The target is a DUF4404 family protein from Gammaproteobacteria.

Target sequence: MVGALDMQKSLAEELAALQEELARASAADPDLLTLVSHVVHDVTTLTAEPLNAGRGKLRARLEAQVGVFESDHPGIAAAIRRVVDALADLGI

Starting binder sequence: MSEKEIIKALVNFGLGILKIIFKVLLKGLKHADKKERKKLLKEFEEMEKQFEFYKEKAKDYDDEELKKLIKEAEKYIEKIIKEIN

A model of the two together, with the target as the first chain:
Amino acid sequence: MVGALDMQKSLAEELAALQEELARASAADPDLLTLVSHVVHDVTTLTAEPLNAGRGKLRARLEAQVGVFESDHPGIAAAIRRVVDALADLGI
Amino acid sequence: MSEKEIIKALVNFGLGILKIIFKVLLKGLKHADKKERKKLLKEFEEMEKQFEFYKEKAKDYDDEELKKLIKEAEKYIEKIIKEIN
Repeated sequence: MVGALDMQKSLAEELAALQEELARASAADPDLLTLVSHVVHDVTTLTAEPLNAGRGKLRARLEAQVGVFESDHPGIAAAIRRVVDALADLGI
Repeated sequence: MSEKEIIKALVNFGLGILKIIFKVLLKGLKHADKKERKKLLKEFEEMEKQFEFYKEKAKDYDDEELKKLIKEAEKYIEKIIKEIN
């Protein structure tokens, strides 16, 4: 297990990786804008809620995004999974 | 890791992606029909509401960097909404 600073760094790194995958896919296929906006919304709303009873709902929403992207954009799906794992490591 | 640090990382992520989305919209906005535009508009309007909550968190933390990131993100959300309409 890594320290608290290392956990924050890991989340930031996984978010950067997700950002790259979304940017690449959106540039290649503008029709993905709705799906990309869902991911941005889900990730950014996590912290708007008190890190509280909404955790199960957030995980379910992010897992749904993995399912949406898994077939056609496995890189995005994998990056979302890693973000979910990083959040879980922080107790979110 | 503090709640503030997590929020800053997530807001910074959102801002980076919003900039990319806006750039893509400028190049290919007319690809979407009216139905698709309406769906996108609702999504970004919901995101705009969520950033009002972030704004209050930034005041509570008294964190100038977080305030700046949120303000910039709101600007991009507004730009995106305008381009969709």

All structures and outcomes here are computed predictions, with no experiment to confirm them.

With H31K, M47N and Y54F, the binder ends up predicted to bind about as well as before. F54 still rests against target T44 and T47 but lacks the hydroxyl that hydrogen-bonded to the T44 backbone, and N47 loosens the contact with target V40 and H41. These losses seem tolerable here. The starting design remains the incumbent, the design on which the next mutant is built.

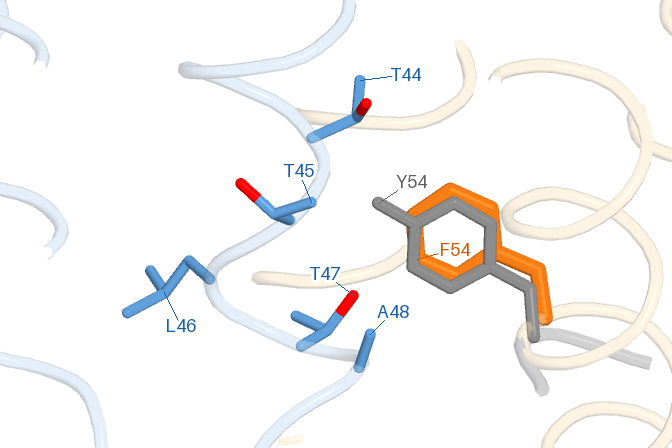
Y54F beside target T44 to A48, with the old side chain gray, the new one orange and target residues blue. The close-ups each come from a single predicted structure, whose polar contacts are dashed; the text follows the consensus of the predictions, so the two can differ.

Following I6L, A9V and Y54V, the target is expected to be bound about as well as by the incumbent, which stays. Binder position 6 loses target I92, and V54 keeps only target T47, while V9 gains target A12. The changes may offset one another.

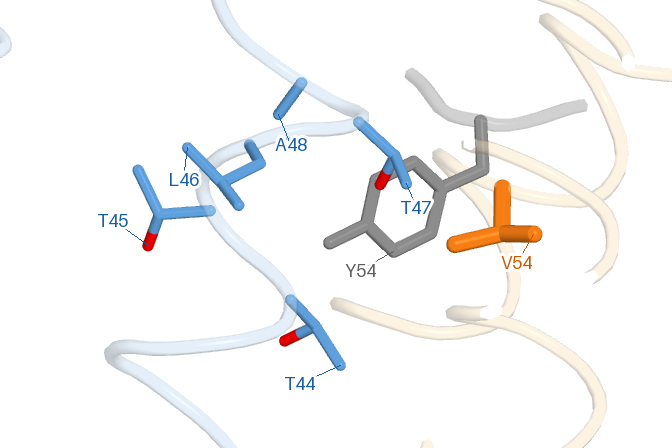
Y54V beside target T44 to A48.

The I20Y, F51D mutant gives a predicted affinity loss and is dropped. It cannot be placed reliably on the target, so the cause is uncertain. Tyrosine may be too bulky where I20 met target A23, or aspartate may be a poor substitute for a ring that grazed target T44.

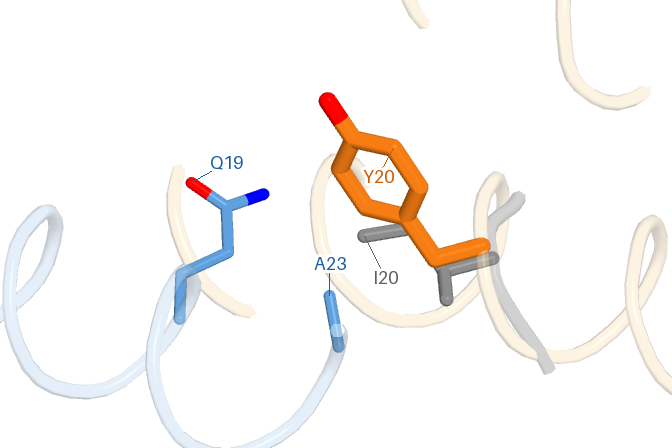
I20Y near target Q19 and A23.

The G16E, E43K, M47F mutant is predicted to bind far less strongly, and is discarded without a trustworthy model of its complex. In the incumbent, G16 lies near target Q19, E43 hydrogen-bonds to target H38, and M47 covers target V40 and H41. Added bulk or the reversed charge could each disturb that fit.

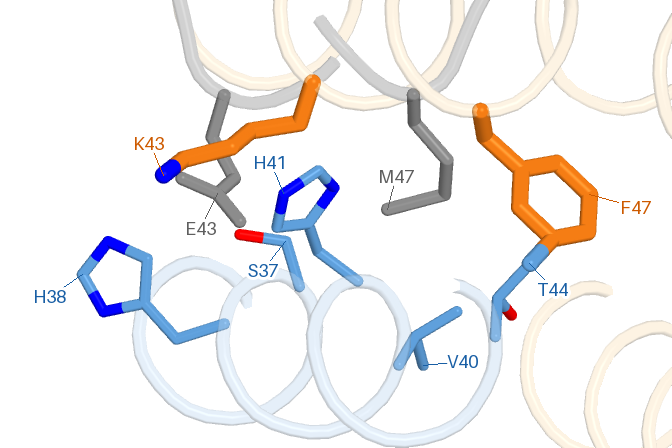
E43K and M47F near target H38, V40 and H41.

As a result of F13E, V24I and M47R, predicted affinity falls sharply, and the incumbent stays. The new arrangement is uncertain, but F13 had nestled among target L15, L18, Q19 and V43. A charge in that largely oily patch is a plausible culprit, though M47R also swaps a hydrophobic contact residue for a charged one.

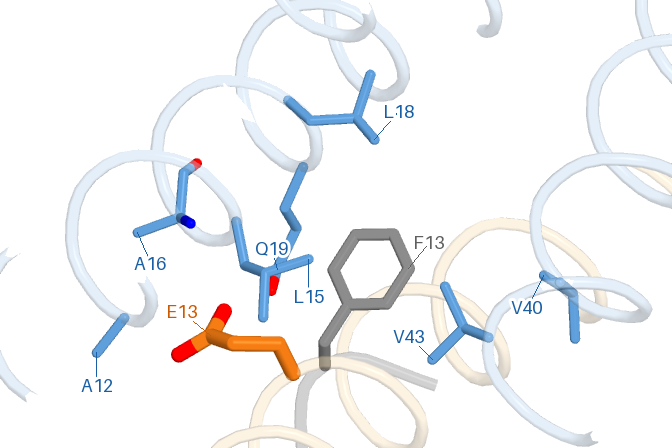
F13E among target L15, L18, Q19 and V43.

As for V24M, E36R and F51L, the binder ends up with much the same modelled affinity, and none is kept. M24 extends to target L32 and L33, while R36 gives up the hydrogen bond to target T34. New hydrogen bonds from E46 to target H41 and Y54 to target T47 may help balance that loss.

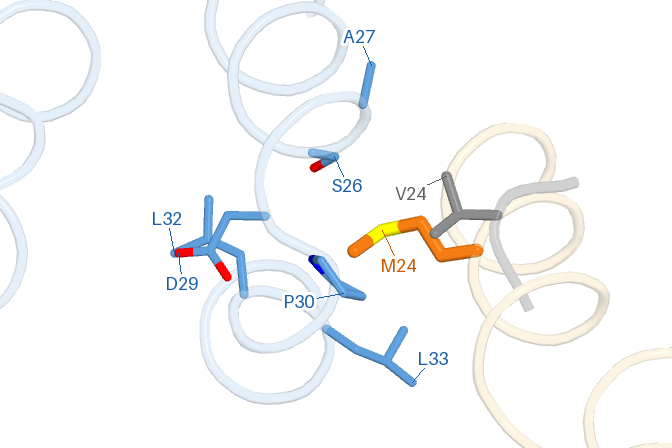
V24M near target S26, P30, L32 and L33.

Following V24L, Q50L and F51Y, the target is predicted to be bound far better, and this mutant becomes the incumbent. The binder shifts its seating. Where Q50 touched target T45, L50 lies against target V40, H41 and T44, and L24 trades target P30 for L33. Y51 makes no lasting target contact, while E43 now hydrogen-bonds to target S37. Better hydrophobic fit is a reasonable explanation, but no single substitution can take the credit.

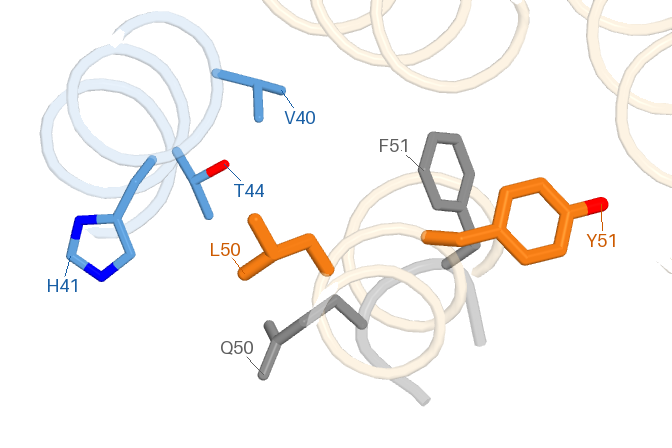
Q50L and F51Y near target V40, H41 and T44, with the old binder overlaid on the new pose.

The H31N, E72K, A73K mutant comes out near parity in predicted affinity and is not adopted. None of these binder positions had a stable target contact, and K73 now only brushes target Q19, which may be why little changes.

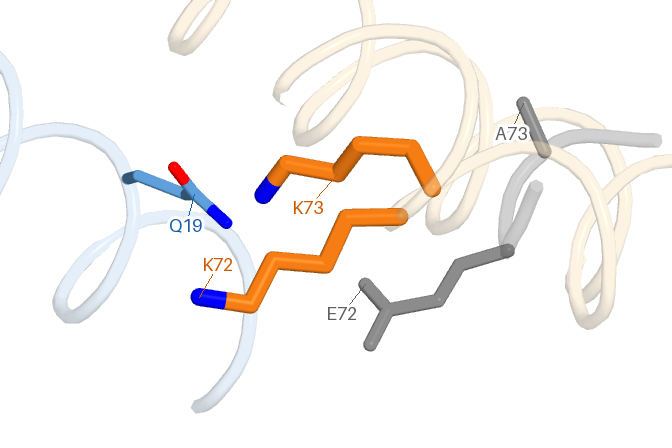
A73K and E72K with target Q19, the old binder overlaid on the new pose.

The I17L, M47N mutant is expected to bind about as strongly as the incumbent, which stays. L17 adds target V36 and V39 to its neighbors, and N47 replaces methionine's contact with target S37 with a hydrogen bond. Either both effects are small or they cancel.

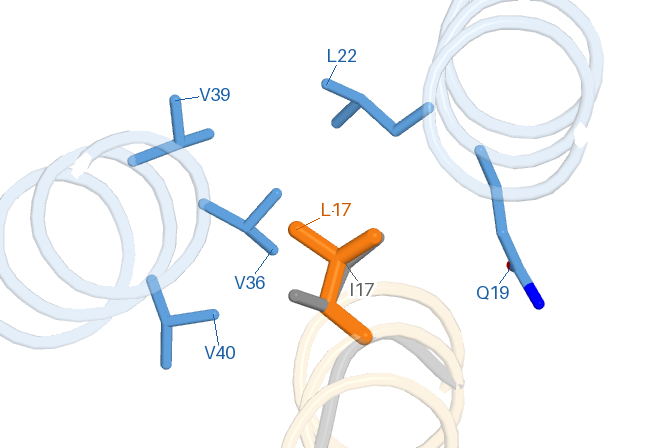
I17L among target Q19, L22, V36, V39 and V40.

As a result of F13Y, E43D and M47Q, computed affinity drops steeply, and all are rejected. No dependable binding geometry emerges. Tyrosine's hydroxyl may sit badly in the hydrophobic patch around binder position 13, and the shorter D43 may not reach target S37.

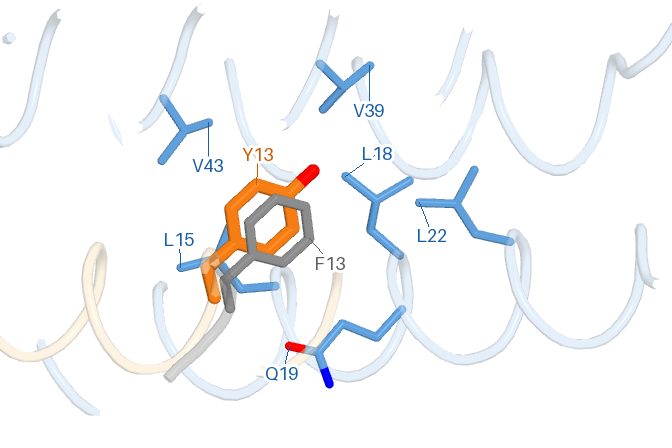
F13Y among target L15, L18, Q19, V39 and V43.

With I17L, L24A and M47F, the binder ends up far weaker in prediction, with its placement unresolved, so the incumbent stands. Since I17L was tolerated earlier, suspicion falls on the other two. Alanine may be too short to cover target S26 and L33, and phenylalanine may crowd the area around target S37.

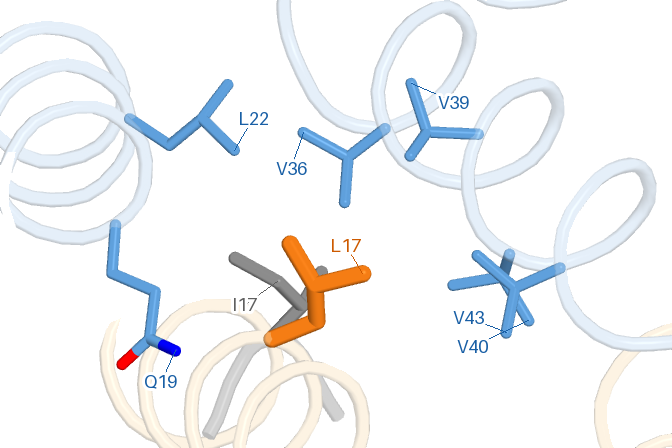
I17L near target L22, V36, V39, V40 and V43.

Following F13E, M47Q and Y54L, the target is expected to be bound far worse, and the mutant is set aside. E13 keeps target L15 and adds A16, but loses L18, Q19, V39 and V43. L54 loses the hydrogen bonds to target T44, and binder E3 and I6 leave target L51. A new hydrogen bond from Q47 to target S37 apparently cannot compensate.

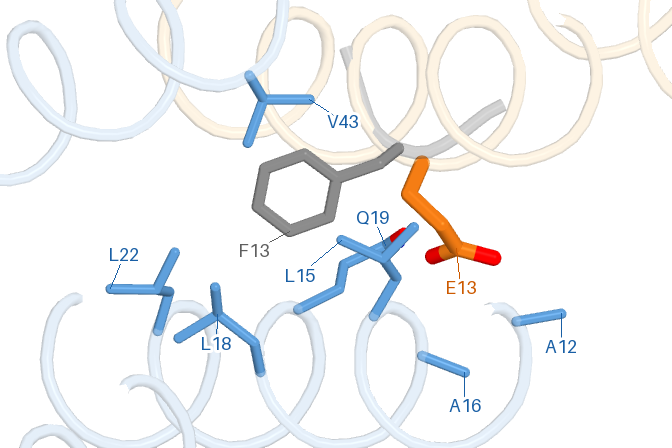
F13E near target L15, A16, L18 and V43.

The I17L, G28E mutant brings a predicted affinity gain and becomes the incumbent. L17 turns from target Q19 and L22 toward V36 and V39 while keeping V40, a valine cluster that should suit leucine. Binder I20 picks up target L22, and M47 regains target V40 and H41. E28 only skims target P30. Leucine may pay off when M47 is retained, though a contribution from G28E cannot be excluded.

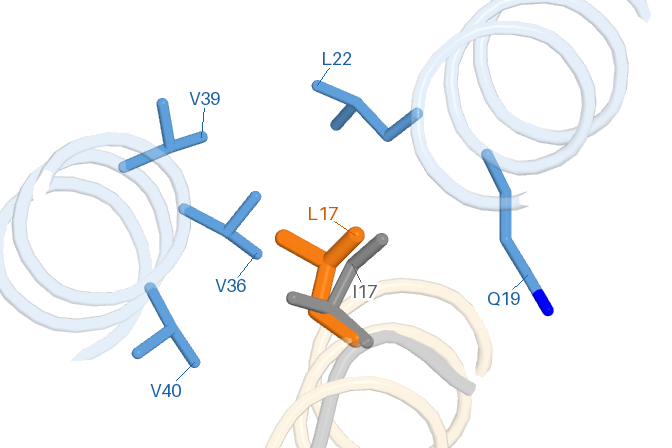
I17L among target Q19, L22, V36, V39 and V40.

The L24R, L50I mutant is predicted to bind less strongly and is not kept. R24 hydrogen-bonds to the backbone of target S26 and meets P30, but abandons L33. I50 trades target T44 for H38, and binder L18 and M47 both lose target V40. The lost hydrophobic contact seems to outweigh the new bond.

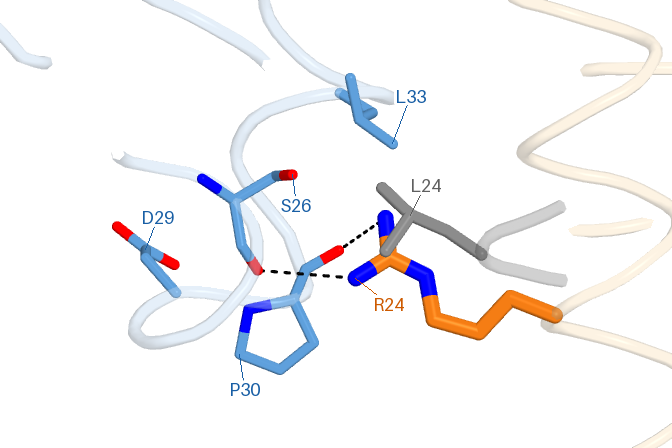
L24R near target S26, D29, P30 and L33.

As a result of H31Y, Y54L and A73K, predicted affinity decreases, leaving the incumbent in place. Y31 and K73 make no persistent target contact, whereas L54 still touches target T44 but no longer hydrogen-bonds to it. That points toward position 54, although the starting design tolerated losing this tyrosine, so its value may depend on how the binder sits.

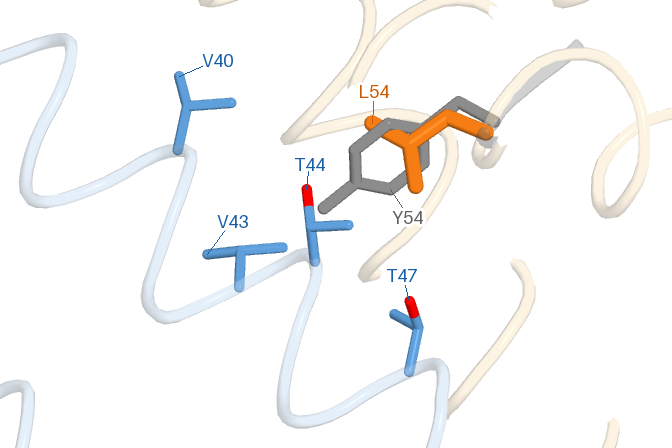
Y54L near target V40, V43, T44 and T47.

As for M47N, L50E and Y54F, the binder ends up with weaker modelled binding, and none carries forward. N47 hydrogen-bonds to target S37, and E50 to target H41 and T44. But methionine's cover of target V40 and H41 is gone, as are tyrosine's bonds to target T44. The new polar contacts appear a poor exchange, perhaps because they cost these side chains their contact with water.

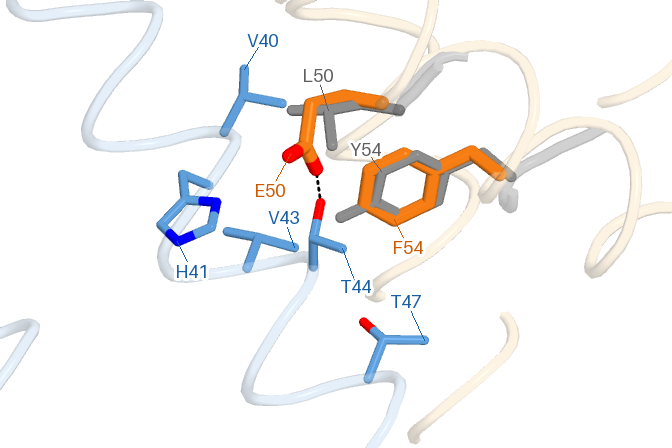
Y54F and L50E near target V40, H41, V43 and T44.

Following F13S, L18I and E46Q, the target is predicted to be bound far worse than by the incumbent, which stays. Small, polar S13 retains only target L15, I18 moves from target V40 to T44, and Q46 lets go of target H41. The whole binder shifts, as might be expected if the F13 ring anchors it.

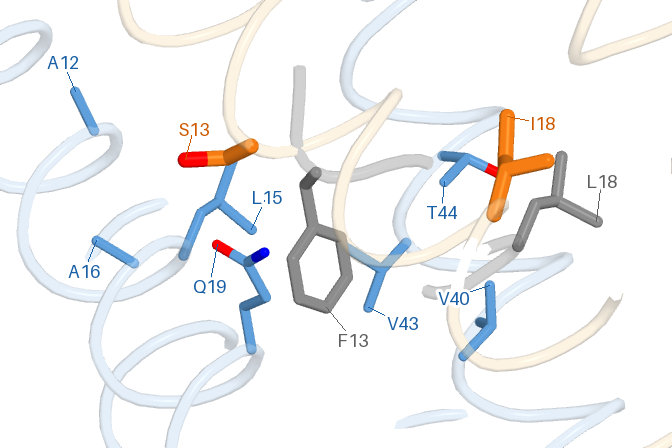
F13S and L18I near target L15, Q19, V40, V43 and T44.

The M1E, I21Q, L24I mutant shows a large predicted affinity loss and is rejected. E1 loses target L90, and I24 has only a glancing contact with target L33. Q21 gives up target V36 and V40 for hydrogen bonds to T34 and S37, and the binder changes position. Again, polar bonds seem not to repay lost hydrophobic contact.

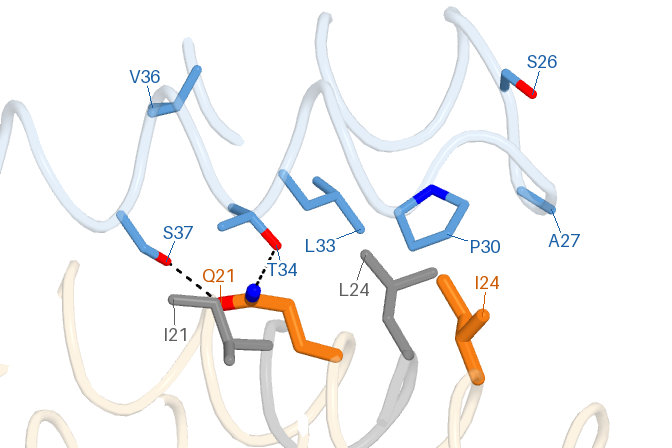
I21Q and L24I near target S26, L33, T34, V36 and S37.

The best design carries I17L, V24L, G28E, Q50L and F51Y. It is predicted to bind far better than the start, with a confidently modelled interface.

Final binder sequence: MSEKEIIKALVNFGLGLLKIIFKLLLKELKHADKKERKKLLKEFEEMEKLYEFYKEKAKDYDDEELKKLIKEAEKYIEKIIKEIN

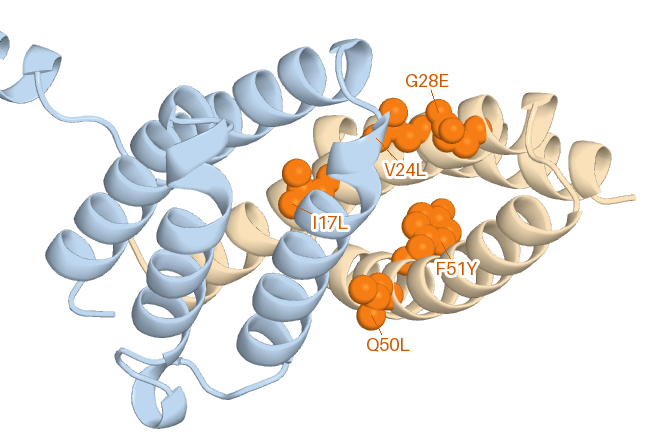
The final complex, with the target pale blue, the binder pale orange and side chains that differ from the start as orange spheres.

The predictions favor a long hydrophobic face on the binder's first helix. It has phenylalanine at 13 against target L15, L18, V39 and V43, leucine at 17 against target V36, V39 and V40, isoleucine at 21 against target L33, V36 and V40, and leucine at 24 against target S26 and L33. Binder M1 and I6 extend that face to target L90. On the second helix, they favor methionine at 47 and leucine at 50 over the target surface from S37 to T44, flanked by hydrogen bonds from E43 to target S37 and Y54 to target T44.

Because the substitutions came in groups, these preferences are inferences. The clearest warning is against replacing F13, since every mutant with a more polar residue there is predicted to bind far worse. The predictions also discourage alanine or arginine at binder position 24, phenylalanine at 47, and trading hydrophobic contact for hydrogen bonds at 21 or 50.